# An antibody interface on a DUF2087 protein

The target is a DUF2087 domain-containing protein from Vagococcus hydrophili. The site comprises two helical segments and the acidic loop between them.

Target sequence: MDEIKKKYFKDNRLTVIPKKEKNKLEVFSYCASFFEEDKEYSEVEINEVIMAFYDDYSIIRRYLVDYHFLERDKYGKVYKKTAKSS

Starting antibody Fv: VH: QVQLKQSGPGLVQPSQSLSITCTVSGFSLTKYGVHWVRQSPGKGLEWLGLIRLQGLTFYSPAFISRLSISEDNSKSQVFFKMNSLQADDTAIYFCARGGEKEAGRYMAYWGQGTSVTVSS VL: DIVMTQSQKFMSTTVGDRVSITCKASQNVNNYLAWYQQKPGQSPKLLIYSASNRYTGVPDRFTGSGSGTDFTLTISNMQSEDLADYFCQQLYSSPSSTFGGGTKLEIK

Co-folded model of the target and the binder:
Amino acid sequence: MDEIKKKYFKDNRLTVIPKKEKNKLEVFSYCASFFEEDKEYSEVEINEVIMAFYDDYSIIRRYLVDYHFLERDKYGKVYKKTAKSS
Amino acid sequence: QVQLKQSGPGLVQPSQSLSITCTVSGFSLTKYGVHWVRQSPGKGLEWLGLIRLQGLTFYSPAFISRLSISEDNSKSQVFFKMNSLQADDTAIYFCARGGEKEAGRYMAYWGQGTSVTVSS
Amino acid sequence: DIVMTQSQKFMSTTVGDRVSITCKASQNVNNYLAWYQQKPGQSPKLLIYSASNRYTGVPDRFTGSGSGTDFTLTISNMQSEDLADYFCQQLYSSPSSTFGGGTKLEIK
Repeated sequence: MDEIKKKYFKDNRLTVIPKKEKNKLEVFSYCASFFEEDKEYSEVEINEVIMAFYDDYSIIRRYLVDYHFLERDKYGKVYKKTAKSS
Repeated sequence: QVQLKQSGPGLVQPSQSLSITCTVSGFSLTKYGVHWVRQSPGKGLEWLGLIRLQGLTFYSPAFISRLSISEDNSKSQVFFKMNSLQADDTAIYFCARGGEKEAGRYMAYWGQGTSVTVSS
Repeated sequence: DIVMTQSQKFMSTTVGDRVSITCKASQNVNNYLAWYQQKPGQSPKLLIYSASNRYTGVPDRFTGSGSGTDFTLTISNMQSEDLADYFCQQLYSSPSSTFGGGTKLEIK
């Protein structure tokens, strides 16, 4: 059981975006776990995944890109999960 | 390598529930979601729903009131349940997975299908 | 809902022919369009994704073309093993999608 899930999620929905940077990183790292690693997404498809756990999908999508959990092309047409060594 | 194997009943009485298990191998449910599609003589191919990573589910509006998709990741299994079946729910039911990379939204891997007949 | 129309339900052909199967979307779906082959008693097999890209293992005699609302699957040099049902699918509305009604190829 992930401690982040216990603290920040209820019924698979994010309840609050933390204010401290360290906590944001942990929450958004967990949010990244909702995305498939070897898949290309459209922006609409990214929004649909986020809407399943948070209503204001645009702020979450922005955080995931800004914190480098998602990558997008120059035109915002293709998104993918940032590759990690594992 | 990638395989989706389906189990479940072939004959269902009206108003009963349909349960199908899709057992996957060659990939992890932590990395790929699973779609459900049915094929009937009257309506052809219909998308029913999707279970994504962490158990997030998406349902066709036409089926959302009677459809439930869940998973047991430790057993590599996805569970499909549909309630209140009627004669026009007679169909072949499939589970399917997306392809890799740019083919990811397209259904590249399919289970063998579960033929379901709803009899009176 | 985006309606996908395959106006020809049945097409008669002969081995060696060039066959074109059409699919029309009720609205713009960009290139989010797949083609599937299905033989009796079998699951659908992905042939073409993103309107024109052949999936792994698909012979190069299968060609997808079109964008927006009008799409075509072309089979050059028809083989007997190509006798099957062919379905288009839009994934513009992903994760939901809609399929065409299908086109059955038959030998004359």

All structures and mutational effects described here are inferred from computational predictions, not measured. Numbering is sequential along each chain; antibody residues are labelled heavy or light, and unlabelled residues belong to the target.

Initially, CDR-H2 lies against Ser33, Phe34 and Ala52, CDR-H3 follows the loop from Asp38 towards Glu45, and CDR-L3 meets Glu48. Each variant is made from and compared with the best design so far, called the working design.

## The heavy-chain edge at Phe34 and Glu36

Heavy G33H/L53I/Q54T is predicted to render the antibody far less sticky toward the target. Beforehand, the heavy Gly33 backbone hydrogen-bonds to Glu36, heavy Leu53 rests against Phe34, Phe35 and Glu36, and heavy Gln54 bonds to Ser33. The variant cannot be placed reliably, so crowding by histidine or the β-branched side chains remains conjecture.

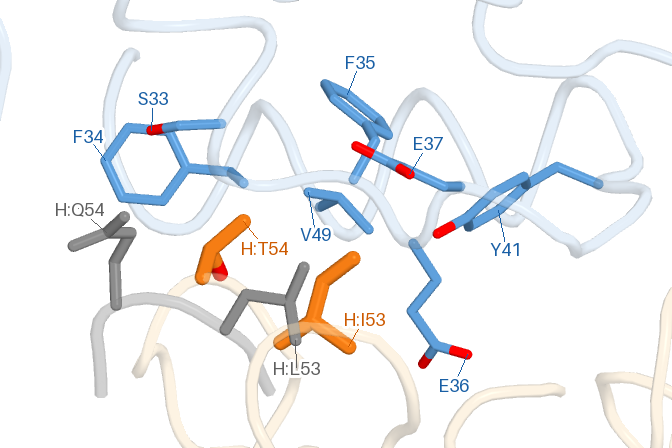
Heavy L53I/Q54T laid onto the earlier pose near Ser33, Phe34 and Glu36, with old side chains gray, new ones orange and target residues blue. Only one of the repeated predictions is pictured each time, with dashes for its possible hydrogen bonds; a bond that most other predictions lack is treated as absent in the text.

The mutant combining heavy Q54N with light L91R/P95L is expected to bind about as well as the working design. The shorter heavy Asn54 still bonds to Ser33, now also to its backbone, and touches Phe34. Light Arg91, like the leucine before it, finds no lasting partner, while light Leu95 only grazes Glu48, where proline packed. Gains and losses may cancel, and the starting design stays.

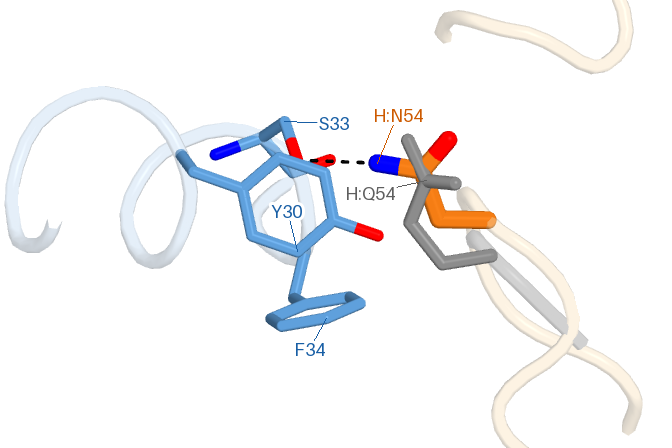
Heavy Q54N beside Tyr30, Ser33 and Phe34.

Heavy Y32L/G33E with light Y32S looks, in the prediction, like a much worse binder. The original tyrosines only brush the target, the heavy one at Glu36 and Asp38, the light one at Ser42. No dependable pose emerges, although replacing heavy Gly33 with a carboxylate beside Glu36 plausibly brings both crowding and repulsion.

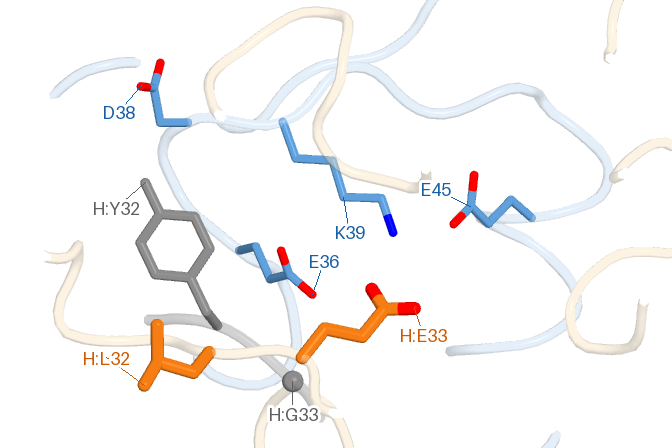
Heavy Y32L/G33E laid onto the earlier pose near Glu36, Asp38 and Lys39.

## The light chain and the Glu45–Glu48 helix

For heavy G104R with light Y32H/S94T, the computed outcome is strongly negative for binding. The replaced residues make only glancing contacts: heavy Gly104 with Lys39, light Tyr32 with Ser42, and light Ser94 with Glu45 and Glu48. Arginine might repel Lys39, but without a trustworthy pose the cause is unresolved.

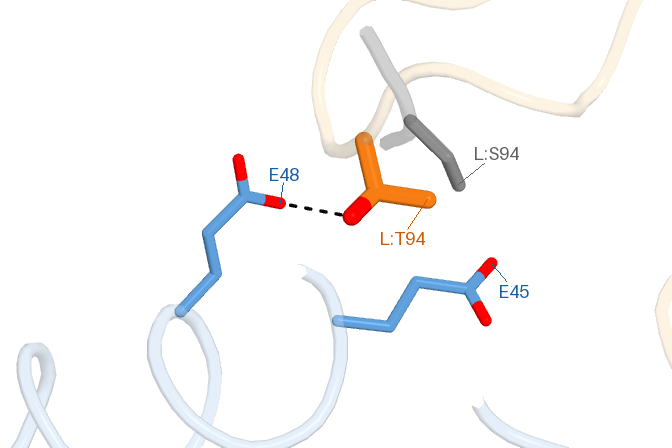
Light S94T beside Glu45 and Glu48.

Light S94L/P95R makes the antibody far stickier in the model. Where serine hardly reached the helix, light Leu94 packs against Glu45 and Glu48 and makes a backbone hydrogen bond to Glu48. Light Arg95 preserves proline's packing against Glu48, with no salt bridge evident. Elsewhere, light Tyr92 settles on Val44 and heavy Arg52 bonds to Tyr41 and the Phe34 backbone, while heavy Gly33 releases Glu36.

Glutamate has a nonpolar stem that leucine can cover, and arginine may complement the surrounding negative charge, though their contributions are not separated here. Both mutations enter the working design.

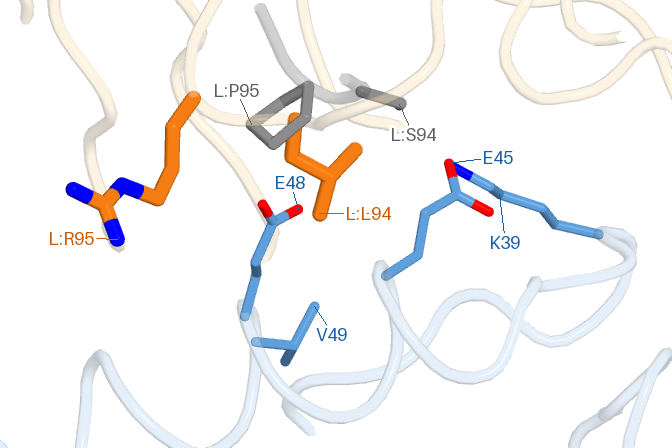
Light S94L/P95R beside Glu45, Glu48 and Val49.

The mutant carrying heavy L53S/E102T and light L94I is predicted to bind far less avidly. Heavy Ser53 keeps Phe34 but gives up Phe35 and Glu36, light Ile94 keeps Glu48 but loses Glu45, and light Tyr92 leaves Val44. Heavy Thr102 lies against Glu40 and removes a like-charge pairing, but the lost packing seems to outweigh any relief.

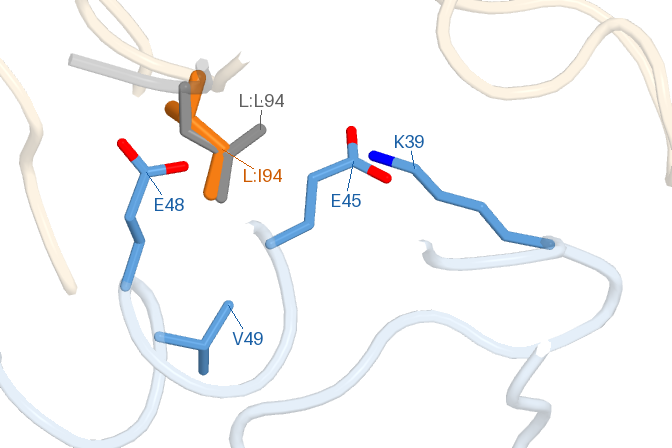
Light L94I beside Glu45, Glu48 and Val49.

## The acidic loop and its flanking helices

Heavy Q54R/G98R with light L94M looks like a better binder in the model. Heavy Arg54 retains glutamine's contacts with Asn12, Ser33 and Phe34 and also reaches Tyr30. Heavy Arg98, replacing a glycine with no stable contact, forms a salt bridge with Glu36, lies against Lys39 and bonds to the backbone of Glu37 and Asp38. Light Met94, longer and more flexible than leucine, extends its packing to Val49. Any of these could account for the gain, and all are carried forward.

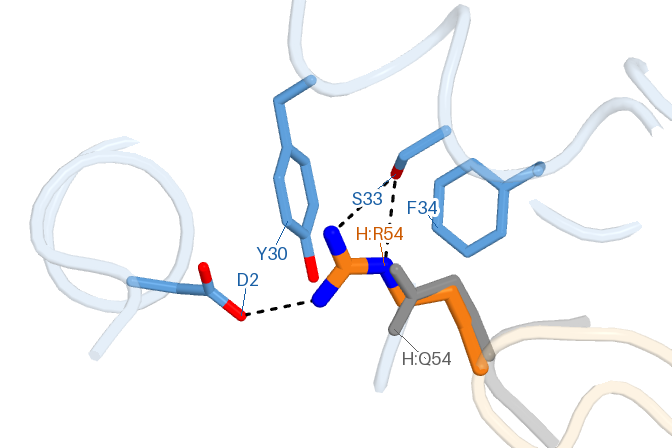
Heavy Q54R beside Tyr30, Ser33 and Phe34.

Computed against this new working design, heavy R98K with light M94L is negative for binding. Heavy Lys98 keeps the positive charge but loses arginine's bonds to the loop and sits near the like-charged Lys39. Light Leu94 no longer reaches Val49. Either change could be responsible.

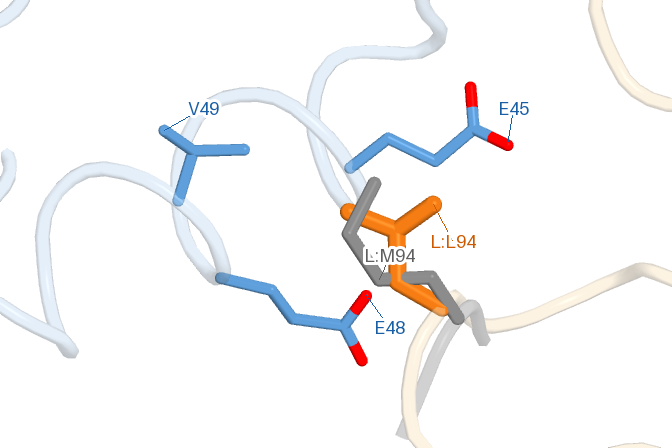
Light M94L beside Glu45, Glu48 and Val49.

Heavy G99F/R105T with light M94W leaves the antibody far less sticky in the prediction. Heavy Thr105 hydrogen-bonds to Glu45 but lacks arginine's salt bridge there and its bond to Ser42. Heavy Phe99 loses glycine's faint contact with Asp38, and heavy Arg98 loosens its hold on the loop. Light Trp94 keeps methionine's contacts and adds a bond to Glu45, which tentatively implicates the heavy-chain mutations.

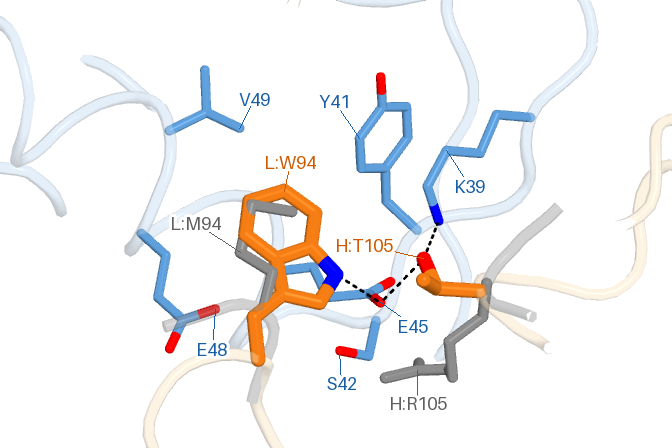
Light M94W and heavy R105T beside Ser42, Glu45, Glu48 and Val49.

The heavy R54Q/R98G mutant is expected to bind much as the working design does. These reversions remove the Tyr30 contact and all of heavy Arg98's loop contacts, while heavy Tyr32 bonds to Asp38, heavy Arg52 bonds to Tyr41 and heavy Leu53 regains Phe34. Only light L94M remains from the last accepted set, suggesting that methionine supplies much of that gain. The arginines appear dispensable despite their extensive contacts, although the working design keeps them.

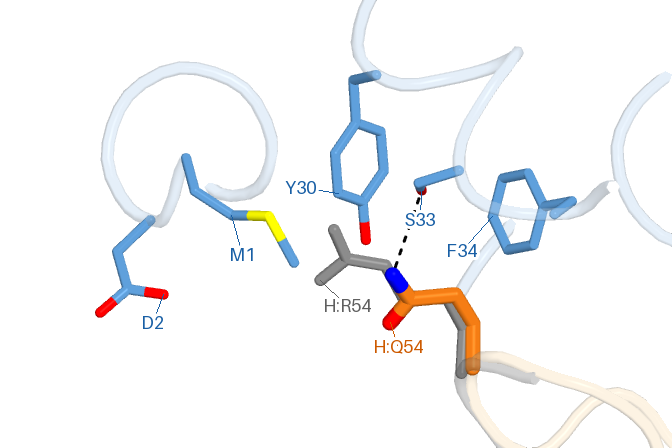
Heavy R54Q beside Asp2, Tyr30, Ser33 and Phe34.

Heavy R54E with light Y92G/S93R is modelled as a far worse binder. Heavy Glu54 bonds to Tyr30 instead of Ser33. Light Gly92 abandons Val44, and light Arg93 packs against Val44 and Glu48 without serine's hydrogen bond to the latter. CDR-H3 also loses contacts with Asp38 and Glu40. Both the added acid and the missing aromatic ring are plausible causes.

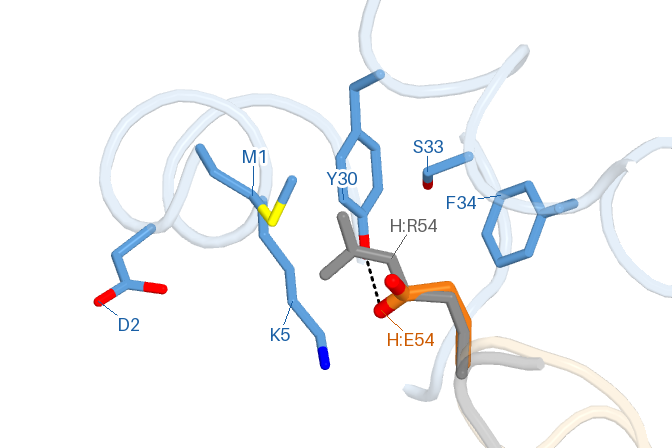
Heavy R54E beside Lys5, Tyr30, Ser33 and Phe34.

The computed outcome of heavy R54Q/R98E is strongly negative. Heavy Gln54 holds Ser33 and Phe34 but not Asn12 or Tyr30. Heavy Glu98 faces Glu36 with a like charge, and heavy Lys101 loses its backbone bond to Asp38. This variant differs from the tolerated double reversion only in having glutamate rather than glycine at heavy 98. The penalty therefore belongs to that glutamate, probably through repulsion by the acidic loop.

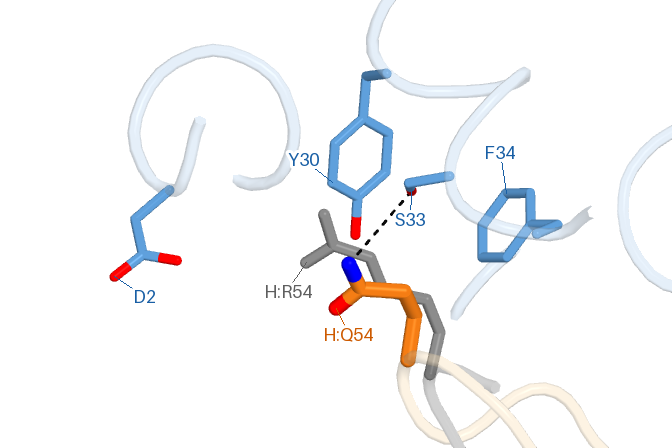
Heavy R54Q near Tyr30, Ser33 and Phe34.

Heavy R98N with light M94N is predicted to make the antibody less sticky. Heavy Asn98 retains only a hydrogen bond to Glu36. Light Asn94 keeps Glu45 and the backbone bond to Glu48, but no longer packs against Glu48 or Val49. Since glycine can serve at heavy 98, the lost nonpolar cover at light 94 is the likelier explanation.

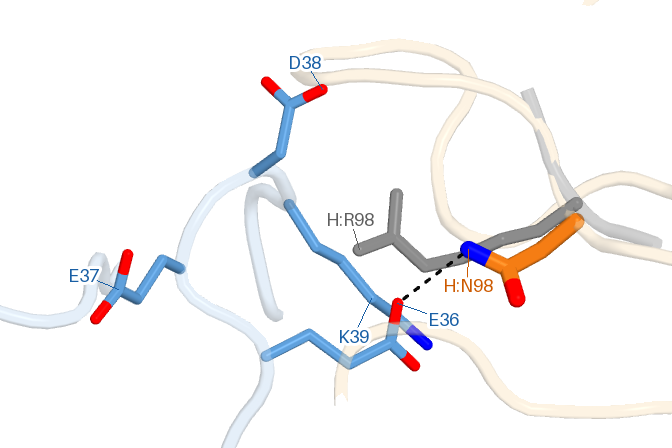
Heavy R98N beside Glu36, Glu37, Asp38 and Lys39.

## CDR-H3 and the Val44–Ala52 face

The mutant with heavy K101N and light Y92W/M94K is expected to bind far less avidly. Light Lys94 forfeits methionine's helix contacts and lies near Lys39, suggesting that a positive charge can be misplaced even on an acidic site. Light Trp92 loses Val44, and heavy Asn101 keeps the backbone pairing with Asp38 but not Glu40. The loss cannot be assigned to one mutation.

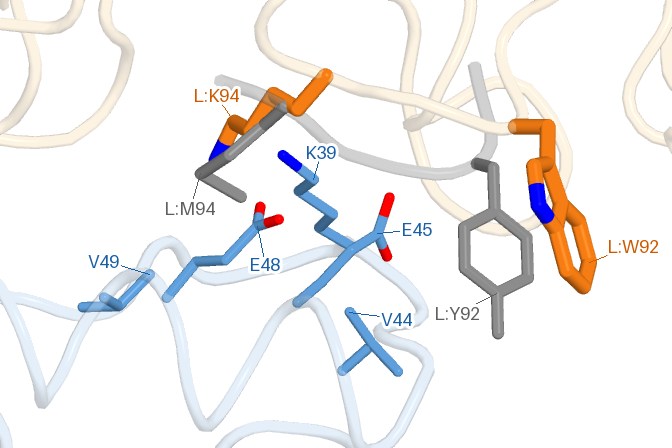
Light Y92W/M94K beside Lys39, Val44, Glu45 and Glu48.

Heavy L56F/R98E/E100R looks, by computation, like a much worse binder. In the working design, heavy Leu56 sits against Phe34 and Ala52, heavy Arg98 pairs with Glu36, and heavy Glu100 touches Asp38. The variant has no reliable binding geometry. Heavy Glu98 might alone explain this, so little can be concluded about the accompanying mutations.

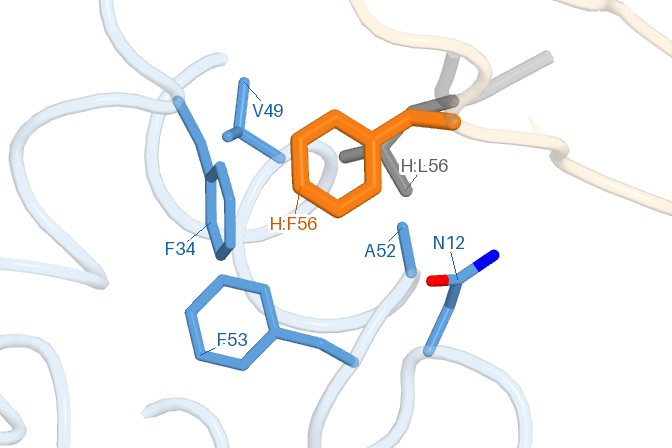
Heavy L56F beside Phe34, Val49, Ala52 and Phe53.

## The interface as a whole

The best design overall carries heavy Q54R/G98R and light S94M/P95R. It is predicted to bind far better than the start, with moderate confidence in the modelled interface.

Final sequence: VH: QVQLKQSGPGLVQPSQSLSITCTVSGFSLTKYGVHWVRQSPGKGLEWLGLIRLRGLTFYSPAFISRLSISEDNSKSQVFFKMNSLQADDTAIYFCARRGEKEAGRYMAYWGQGTSVTVSS VL: DIVMTQSQKFMSTTVGDRVSITCKASQNVNNYLAWYQQKPGQSPKLLIYSASNRYTGVPDRFTGSGSGTDFTLTISNMQSEDLADYFCQQLYSMRSSTFGGGTKLEIK

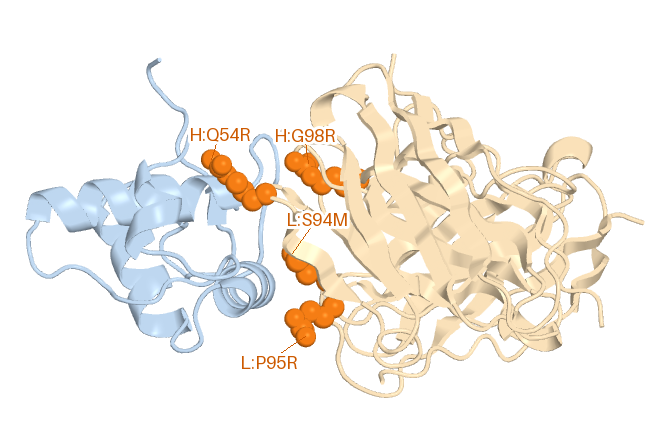
The final complex, with the target pale blue, the antibody pale orange and side chains that differ from the start as orange spheres.

The predictions most clearly favor a long, flexible, nonpolar side chain at light 94, with methionine covering Glu45, Glu48 and Val49. Beside it, the best designs have light Tyr92 on Val44 and light Arg95 on Glu48. They also retain heavy Leu53 and Leu56 around Phe34 and Glu36, the heavy Lys101 backbone along Asp38 and Glu40, and heavy Arg105 paired with Glu45, although none of these is tested alone.

Heavy 54 accommodates a hydrogen-bond donor for Ser33, such as glutamine or arginine, and heavy 98 accommodates arginine or glycine. Above all, the predictions disfavor glutamate at heavy 98. On the weaker evidence of combined mutations, they also argue against asparagine or lysine at light 94 and against larger residues in place of heavy Gly33, Gly99 and Gly104.